Target, a barstar family protein from Vibrio: MRIDLIMIENENQLHELMANCFGFPDFYGKNWDAFWDCLCDPGLRNSDLPQVIEFVGSSHLKSTLPESFESLKGCFDGLSREFPNIGTRVDWN

Starting binder, a nanobody (VHH): QLQLVESGGGLVQAGGSMRLSCAASRNIANFISGWHRQAPGKQRELVAKIDGTDTVYADSVKGRFTISRDNTKNTVYLQMNSLKVEDTAVYYCAAFSLRTGQLYWGQGTQVTVSS

Modelled complex:
Amino acid sequence: MRIDLIMIENENQLHELMANCFGFPDFYGKNWDAFWDCLCDPGLRNSDLPQVIEFVGSSHLKSTLPESFESLKGCFDGLSREFPNIGTRVDWN
Amino acid sequence: QLQLVESGGGLVQAGGSMRLSCAASRNIANFISGWHRQAPGKQRELVAKIDGTDTVYADSVKGRFTISRDNTKNTVYLQMNSLKVEDTAVYYCAAFSLRTGQLYWGQGTQVTVSS
């Protein structure tokens, strides 16, 4: 799954994009704790995570929303560490 | 699928003006629309984008360039005033869906600013 970040300017758009790409529920709270819960619990998602996620435009997100980038990356790094059986690989381009 | 076609590029003298148009193959009211540019040997960079009434500009073009959109014509515009030689680039139209995560590009139009 390719996810382009170059058009994102605020954290609300980033959370909306994540929820739509990963099938988060309509009650998604648009915060990083809620993101982590939805990421780790297949019962909260309408779809399985893809085997490969390619984020394109990471430097734009780092520059525009550095704290949001750290949180997003930290959640995926934590997913790989805490739940290696999920087997999702994330590329930051 | 969404197709984007740029037009209006060409040769212009420094200090001049030019208007780019981007025609979309369908309604783009729910898209974030934008213009990017790529000068020779450089990476593609944001010029301007529009989401509803909200606009964002690169610092290098603020006060000189204006993005606008006509949803009845499925067209995005870039008005470029007070052009500089450093504005010389291929200009690409972009449209992005927060609903699908898909980013669409046009083929680009050359803008050349001569001194």

Residues are numbered sequentially along each chain, not by an antibody scheme. The site lies near the target's N-terminus and takes in a strand from Met1 to Asp4, a loop from Ile6 to Asn10, and helical residues between Asn12 and Cys21. At the start, the nanobody's CDR3 reaches all three parts, CDR1 touches target Met7, and CDR2 meets target Met7, Glu9 and Gln13.

All structures and changes in binding described here are computed, not measured. Each round makes one substitution in the working design, the best-ranked sequence so far.

## Round 1: Leu103Thr

Leu103 in CDR3 rests against target Asp4 and Ile6. What happens when it becomes a smaller, polar threonine?

Computed binding goes up, and Leu103Thr enters the working design. Thr103 hydrogen-bonds to target Asp4 through both backbone and side chain, while binder Gln102 gains a hydrogen bond to the backbone of target Arg2. A hydroxyl probably suits the aspartate's carboxylate better than a hydrocarbon does.

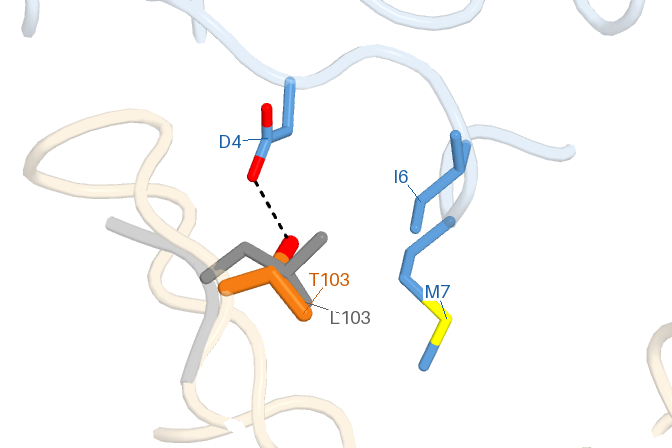
Leu103Thr, with the old side chain in gray, the new one in orange, and target Asp4, Ile6 and Met7 in blue. Each close-up shows one of several predicted models, with close polar atoms joined by dashes; a bond that most other predictions lack is treated as absent in the text.

## Round 2: Phe96Leu

Phe96 in CDR3 lies against target Asp4, Met7, Ile8 and Leu17. How does leucine fare in its place?

It ranks far worse, so Phe96 stays. No reliable bound arrangement emerges, leaving no new contacts to examine. In this version of the interface, the ring may fill space that leucine cannot.

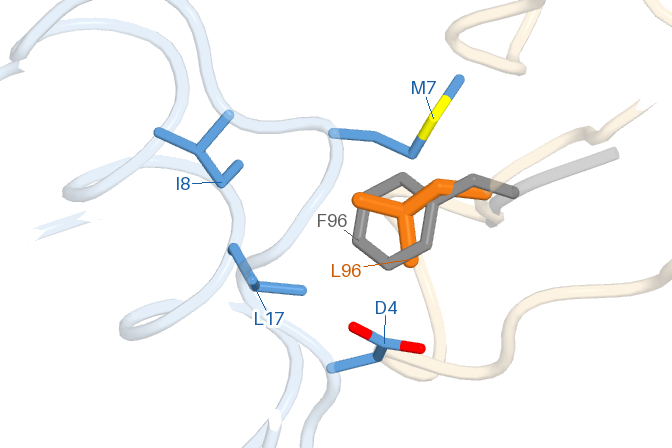
Phe96Leu beside target Asp4, Met7, Ile8 and Leu17.

## Round 3: Thr53Gly

Thr53 in CDR2 has no consistent contact with the target. What does removing its side chain do?

Thr53Gly is predicted to be neutral and is not kept. Glycine makes no lasting contact either, suggesting that this side chain contributes little to the interface.

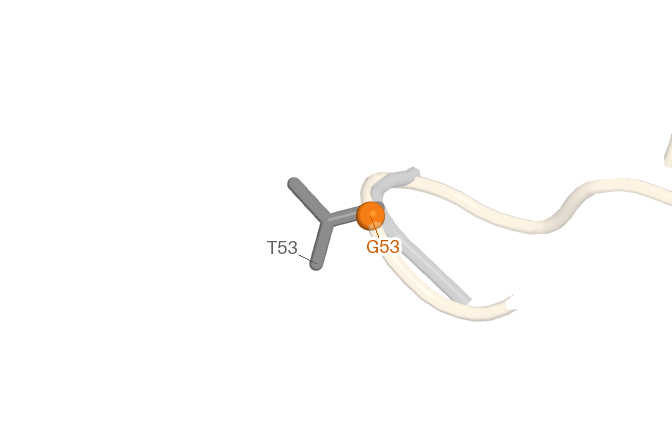
Thr53Gly, with no target residue near enough to draw.

## Round 4: Thr103Val

Thr103 in CDR3 hydrogen-bonds to target Asp4. What if valine puts a methyl group where its hydroxyl is?

Computed binding goes down sharply, and threonine stays. The variant cannot be placed on the target with confidence. Since the two side chains are nearly the same shape, the likely cause is the loss of the hydroxyl's bond to target Asp4.

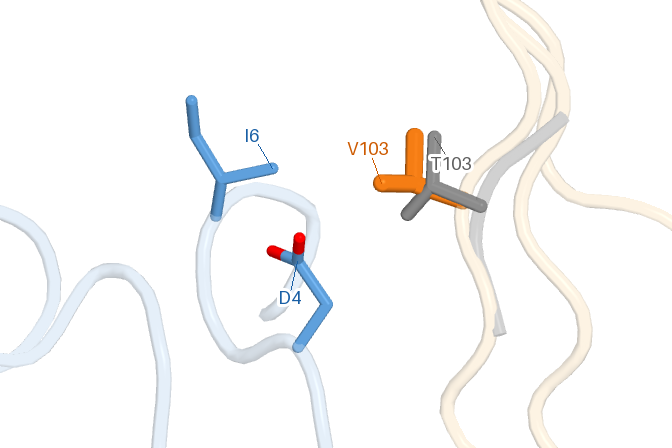
Thr103Val beside target Asp4 and Ile6.

## Round 5: Val56Thr

Val56 in CDR2 touches target Glu9. What comes of giving it a hydroxyl with Val56Thr?

The variant ranks about the same, and valine remains. Thr56 has no persistent target contact, while binder His36 now meets target Met7. The changes may offset each other, or both may matter little.

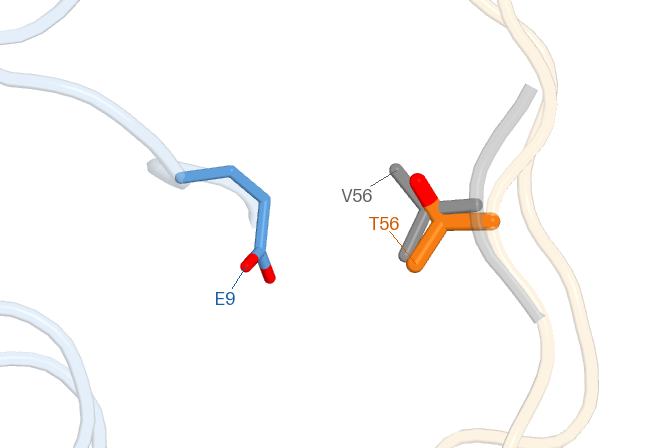
Val56Thr beside target Glu9.

## Round 6: Ser97Asp

Ser97 in CDR3 only grazes target Leu17. How does a negatively charged aspartate do here?

Computed binding is essentially unchanged, and the substitution is set aside. Asp97 finds no regular partner, and binder Leu98 trades its contact with target Gln13 for one with Glu16. The new charge probably lies too far from the target to count.

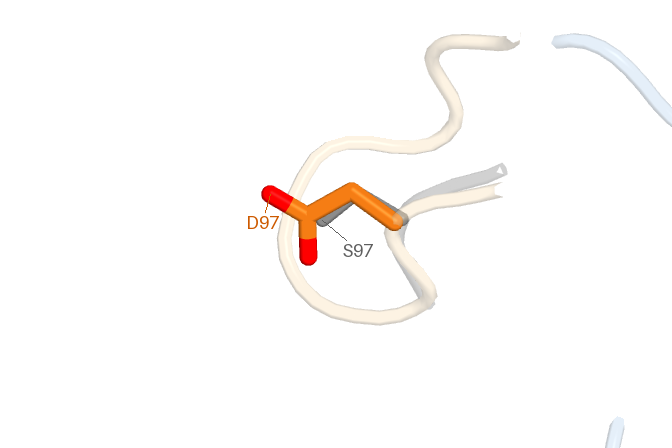
Ser97Asp, with no target residue close enough to show.

## Round 7: Lys49Ala

Lys49 in CDR2 forms a salt bridge with target Glu9, hydrogen-bonds to the backbone of target Met7, and lies against both. What follows from trimming it to alanine?

The predicted effect is neutral, and Lys49Ala is not adopted. Ala49 only brushes target Met7. Binder Ile32 shifts from target Met7 to Gln13, while binder His36 and Thr103 pick up target Met7 and Ile6, respectively. These contacts may compensate, or lysine's bonds may barely repay the cost of drawing its charge out of water.

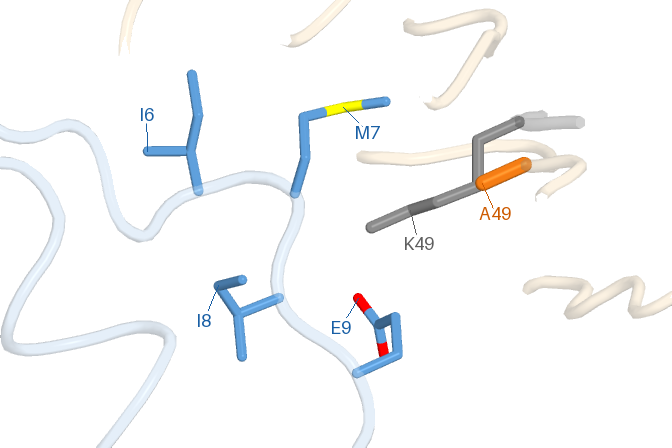
Lys49Ala beside target Ile6, Met7, Ile8 and Glu9.

## Round 8: Gly101Tyr

Gly101 in CDR3 makes a backbone-to-backbone hydrogen bond with target Asp4. What is the effect of a tyrosine here?

Gly101Tyr is predicted to be strongly deleterious, so glycine stays. The variant yields no dependable model of the complex. Backbone pairing brings the chains close together, and a bulky ring may not fit; the loop may also need a conformation that glycine adopts more easily.

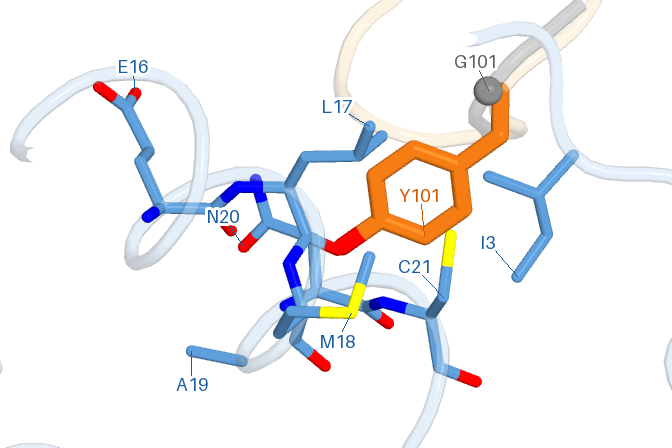
Gly101Tyr laid onto the earlier design's pose, near target Ile3 and the stretch from Glu16 to Cys21.

## Round 9: Lys49Asn

Lys49 in CDR2 still pairs with target Glu9 and the backbone of target Met7. How does a shorter, uncharged asparagine compare?

It ranks better, and Lys49Asn joins Leu103Thr in the working design. Asn49 hydrogen-bonds to target Glu9, and binder Ala94 comes against target Met7. The amide plausibly keeps a useful polar contact without the cost of confining a long, charged side chain.

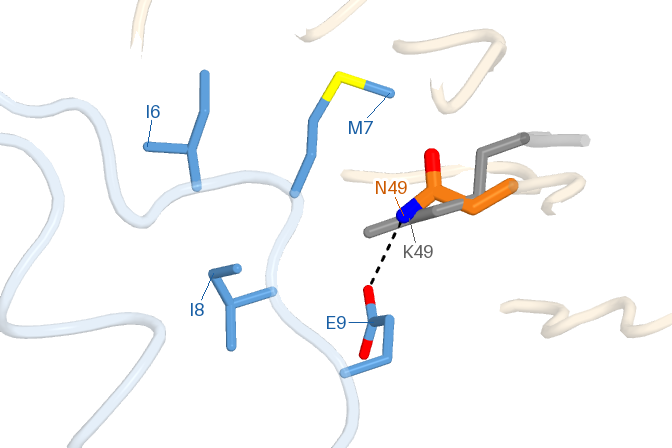
Lys49Asn beside target Ile6, Met7, Ile8 and Glu9.

## Round 10: Val56Thr

Val56 in CDR2 continues to touch target Glu9. What does Val56Thr do now that the binder carries Asn49?

Computed binding again holds about level, and valine is retained. This time Thr56 keeps the contact with target Glu9, so the position appears indifferent to the choice of methyl or hydroxyl.

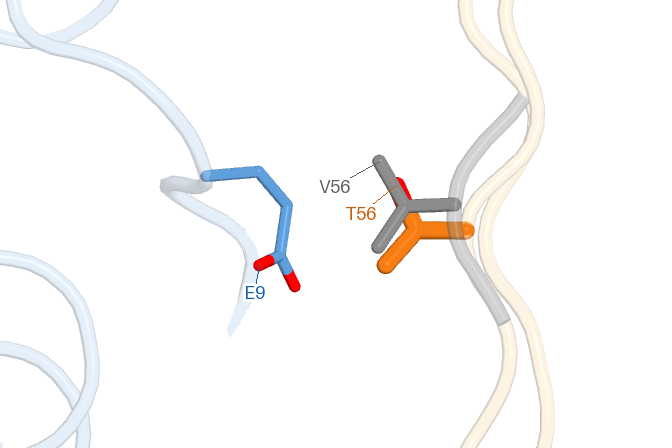
Val56Thr in the Asn49 binder, beside target Glu9.

## Round 11: Thr100Met

Thr100 in CDR3 makes only glancing contact with target Arg2 and Cys21. What happens with a longer, nonpolar methionine?

The variant ranks far worse and is dropped. Its position on the target is uncertain, and threonine's faint contacts do not explain so large an effect. One possibility is that Thr100 helps shape the loop that presents binder Gly101 to the target strand.

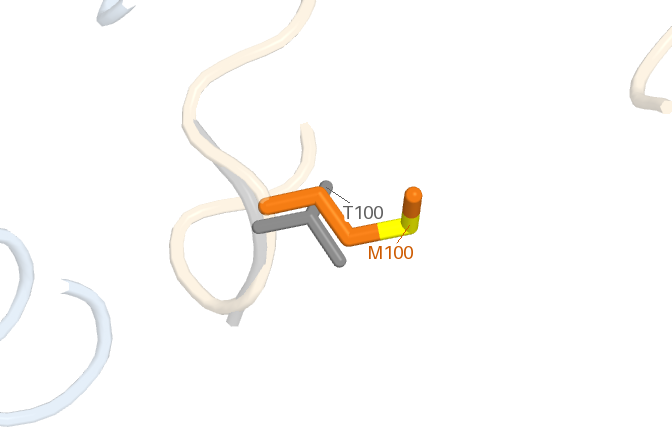
Thr100Met, with no target residue within drawing range.

## Round 12: Asn49Trp

Asn49 in CDR2 hydrogen-bonds to target Glu9. How does the interface respond to a large tryptophan?

Computed binding goes down steeply, and Asn49 stays. Trp49 presses against target Met7 and Glu9, and binder His36 also reaches that methionine. However, the hydrogen bond to target Glu9 is gone, as is the one from binder Asp51 to target Gln13. The added bulk seems a poor exchange for these polar contacts.

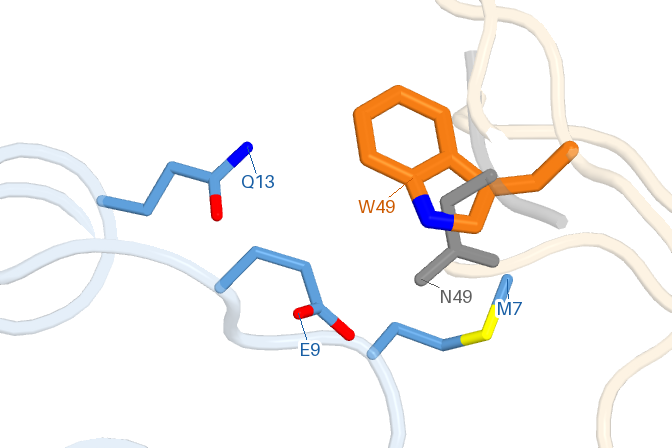
Asn49Trp beside target Met7, Glu9 and Gln13.

## Round 13: Phe96Leu

Phe96 in CDR3 still contacts target Asp4, Met7, Ile8 and Leu17. What does Phe96Leu do in the current working design?

It is predicted to be strongly beneficial and is carried forward. Leu96 nestles against target Met7 and Leu17. Binder Asn49 gives up its hydrogen bond to target Glu9 for bonds to target Gln13 and the Met7 backbone, and framework Leu46 now touches target Glu9. Target Gln13 loses its hydrogen bond with binder Asp51 and its contact with binder Leu98.

The same substitution ranks far worse in round 2, and the only sequence difference is Lys49Asn, so its effect depends on binder position 49. The smaller leucine may let the interface settle into a fit that suits asparagine but not lysine.

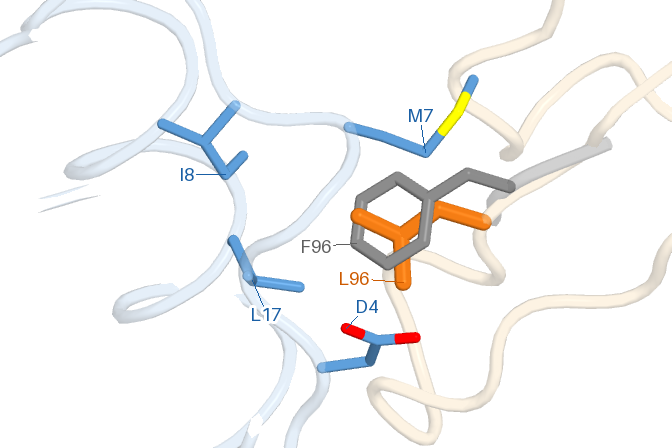
Phe96Leu in the Asn49 binder, beside target Asp4, Met7, Ile8 and Leu17.

## Round 14: Asn49Ser

Asn49 in CDR2 now links target Gln13 and the backbone of target Met7. What if it is shortened to serine?

Asn49Ser ranks far worse and is not kept. Ser49 merely skims target Glu9 and Gln13, although binder Leu96 gains contact with target Ile8. Serine can form hydrogen bonds, but it is probably too short to bridge the amide's partners.

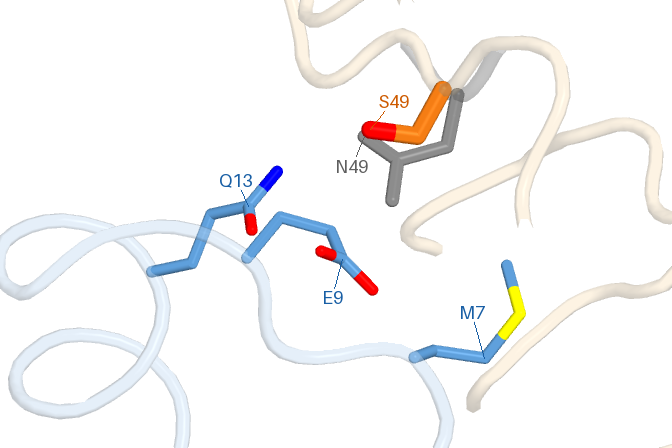
Asn49Ser beside target Met7, Glu9 and Gln13.

## Round 15: Leu96His

Leu96 in CDR3 sits against target Met7 and Leu17. How does histidine's polar ring fare there?

Computed binding goes down by a wide margin, so leucine remains. His96 touches target Asp4 and Met7 but loses Leu17. The surrounding contacts largely revert: binder Asn49 returns to target Glu9, binder Asp51 and Leu98 return to target Gln13, and binder Leu46 leaves target Glu9. A ring here seems to block the arrangement that leucine allows, and a polar one is likely a poor match for this hydrophobic patch.

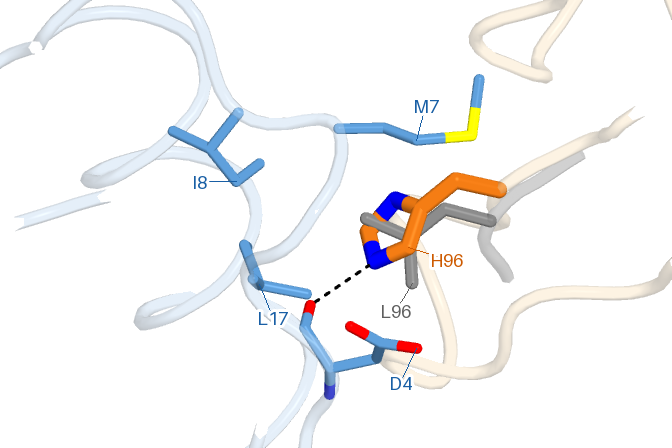
Leu96His beside target Asp4, Met7, Ile8 and Leu17.

## Round 16: Asn49Phe

Asn49 in CDR2 hydrogen-bonds to target Gln13 and the Met7 backbone. What does a nonpolar phenylalanine do in its place?

The substitution is predicted to be highly deleterious, and asparagine stays. Phe49 leans on target Met7 and Glu9 without those bonds. Binder Leu96 loses target Leu17, binder Leu98 swaps packing for a backbone hydrogen bond to target Asn20, and the backbone of binder Thr103 bonds to target Asp4. As with tryptophan, aromatic packing apparently cannot replace the amide.

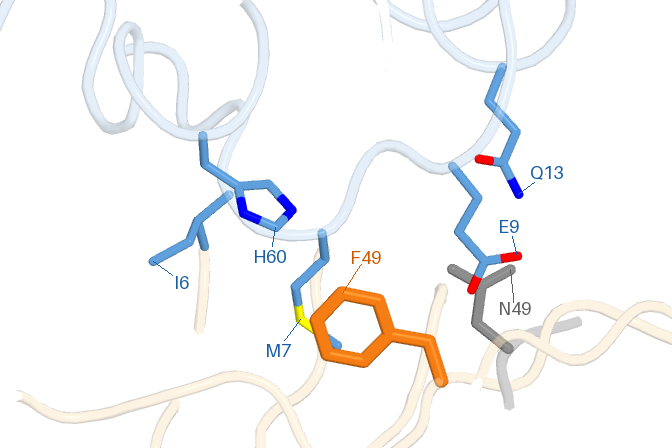
Asn49Phe beside target Ile6, Met7, Glu9, Gln13 and His60.

## Round 17: Asp54Glu

Asp54 in CDR2 lightly touches target Asn10, Asn12 and Gln13. What comes of lengthening it to glutamate?

The variant ranks about level with the working design and is not adopted. Glu54 reaches far enough to hydrogen-bond to target Asn12. That bond may add little because it competes with water at the interface's edge.

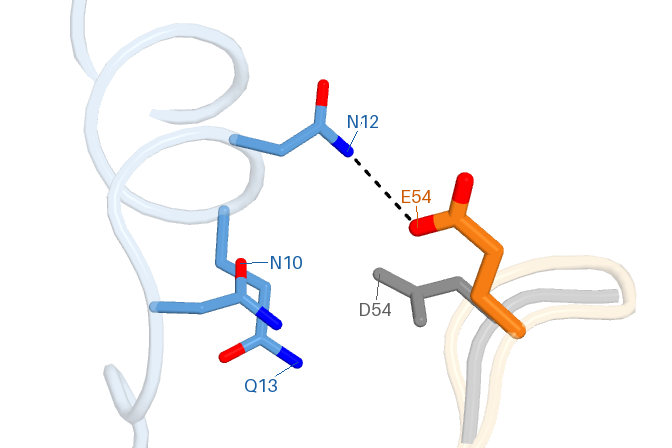
Asp54Glu beside target Asn10, Asn12 and Gln13.

## The resulting design

The best design overall carries Lys49Asn, Phe96Leu and Leu103Thr. It ranks far better than the starting nanobody, and its interface is predicted with confidence.

Its sequence is: QLQLVESGGGLVQAGGSMRLSCAASRNIANFISGWHRQAPGKQRELVANIDGTDTVYADSVKGRFTISRDNTKNTVYLQMNSLKVEDTAVYYCAALSLRTGQTYWGQGTQVTVSS

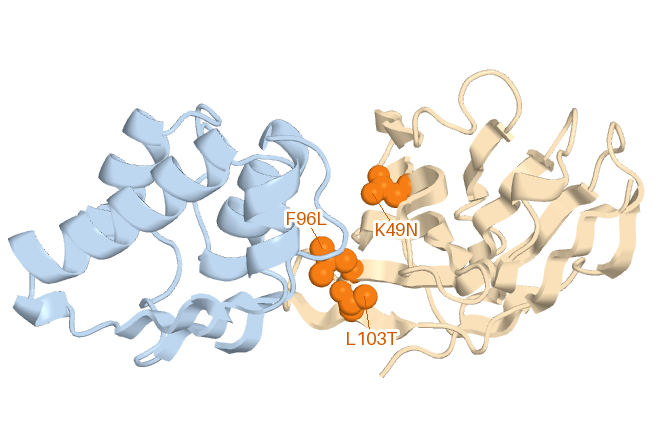
The whole final complex, with the target in pale blue, the binder in pale orange, and the substituted side chains Asn49, Leu96 and Thr103 as orange spheres.

What does this target want from a binder?

Along the target strand, the predictions favor hydrogen bonds to Asp4, supplied by the backbone of binder Gly101 and the hydroxyl of binder Thr103. Against target Met7 and Leu17, they favor an aliphatic leucine at binder position 96, provided that position 49 holds asparagine, whose compact amide links the target's Met7 backbone and Gln13. These two positions are best chosen together. Supporting contacts come from binder Ala94 on target Met7, binder Ile32 and Leu98 on the target helix, and binder Leu46 and Val56 on target Glu9.

On the binder, the predictions disfavor aromatic residues or serine in place of Asn49, histidine at 96, Leu96 alongside Lys49, methionine at 100, tyrosine at 101 and loss of the hydroxyl at 103. The substitutions tried at 53, 54, 56 and 97 make little computed difference. Overall, the predictions favor modestly sized side chains with well-placed hydrogen bonds over added bulk or a salt bridge to target Glu9.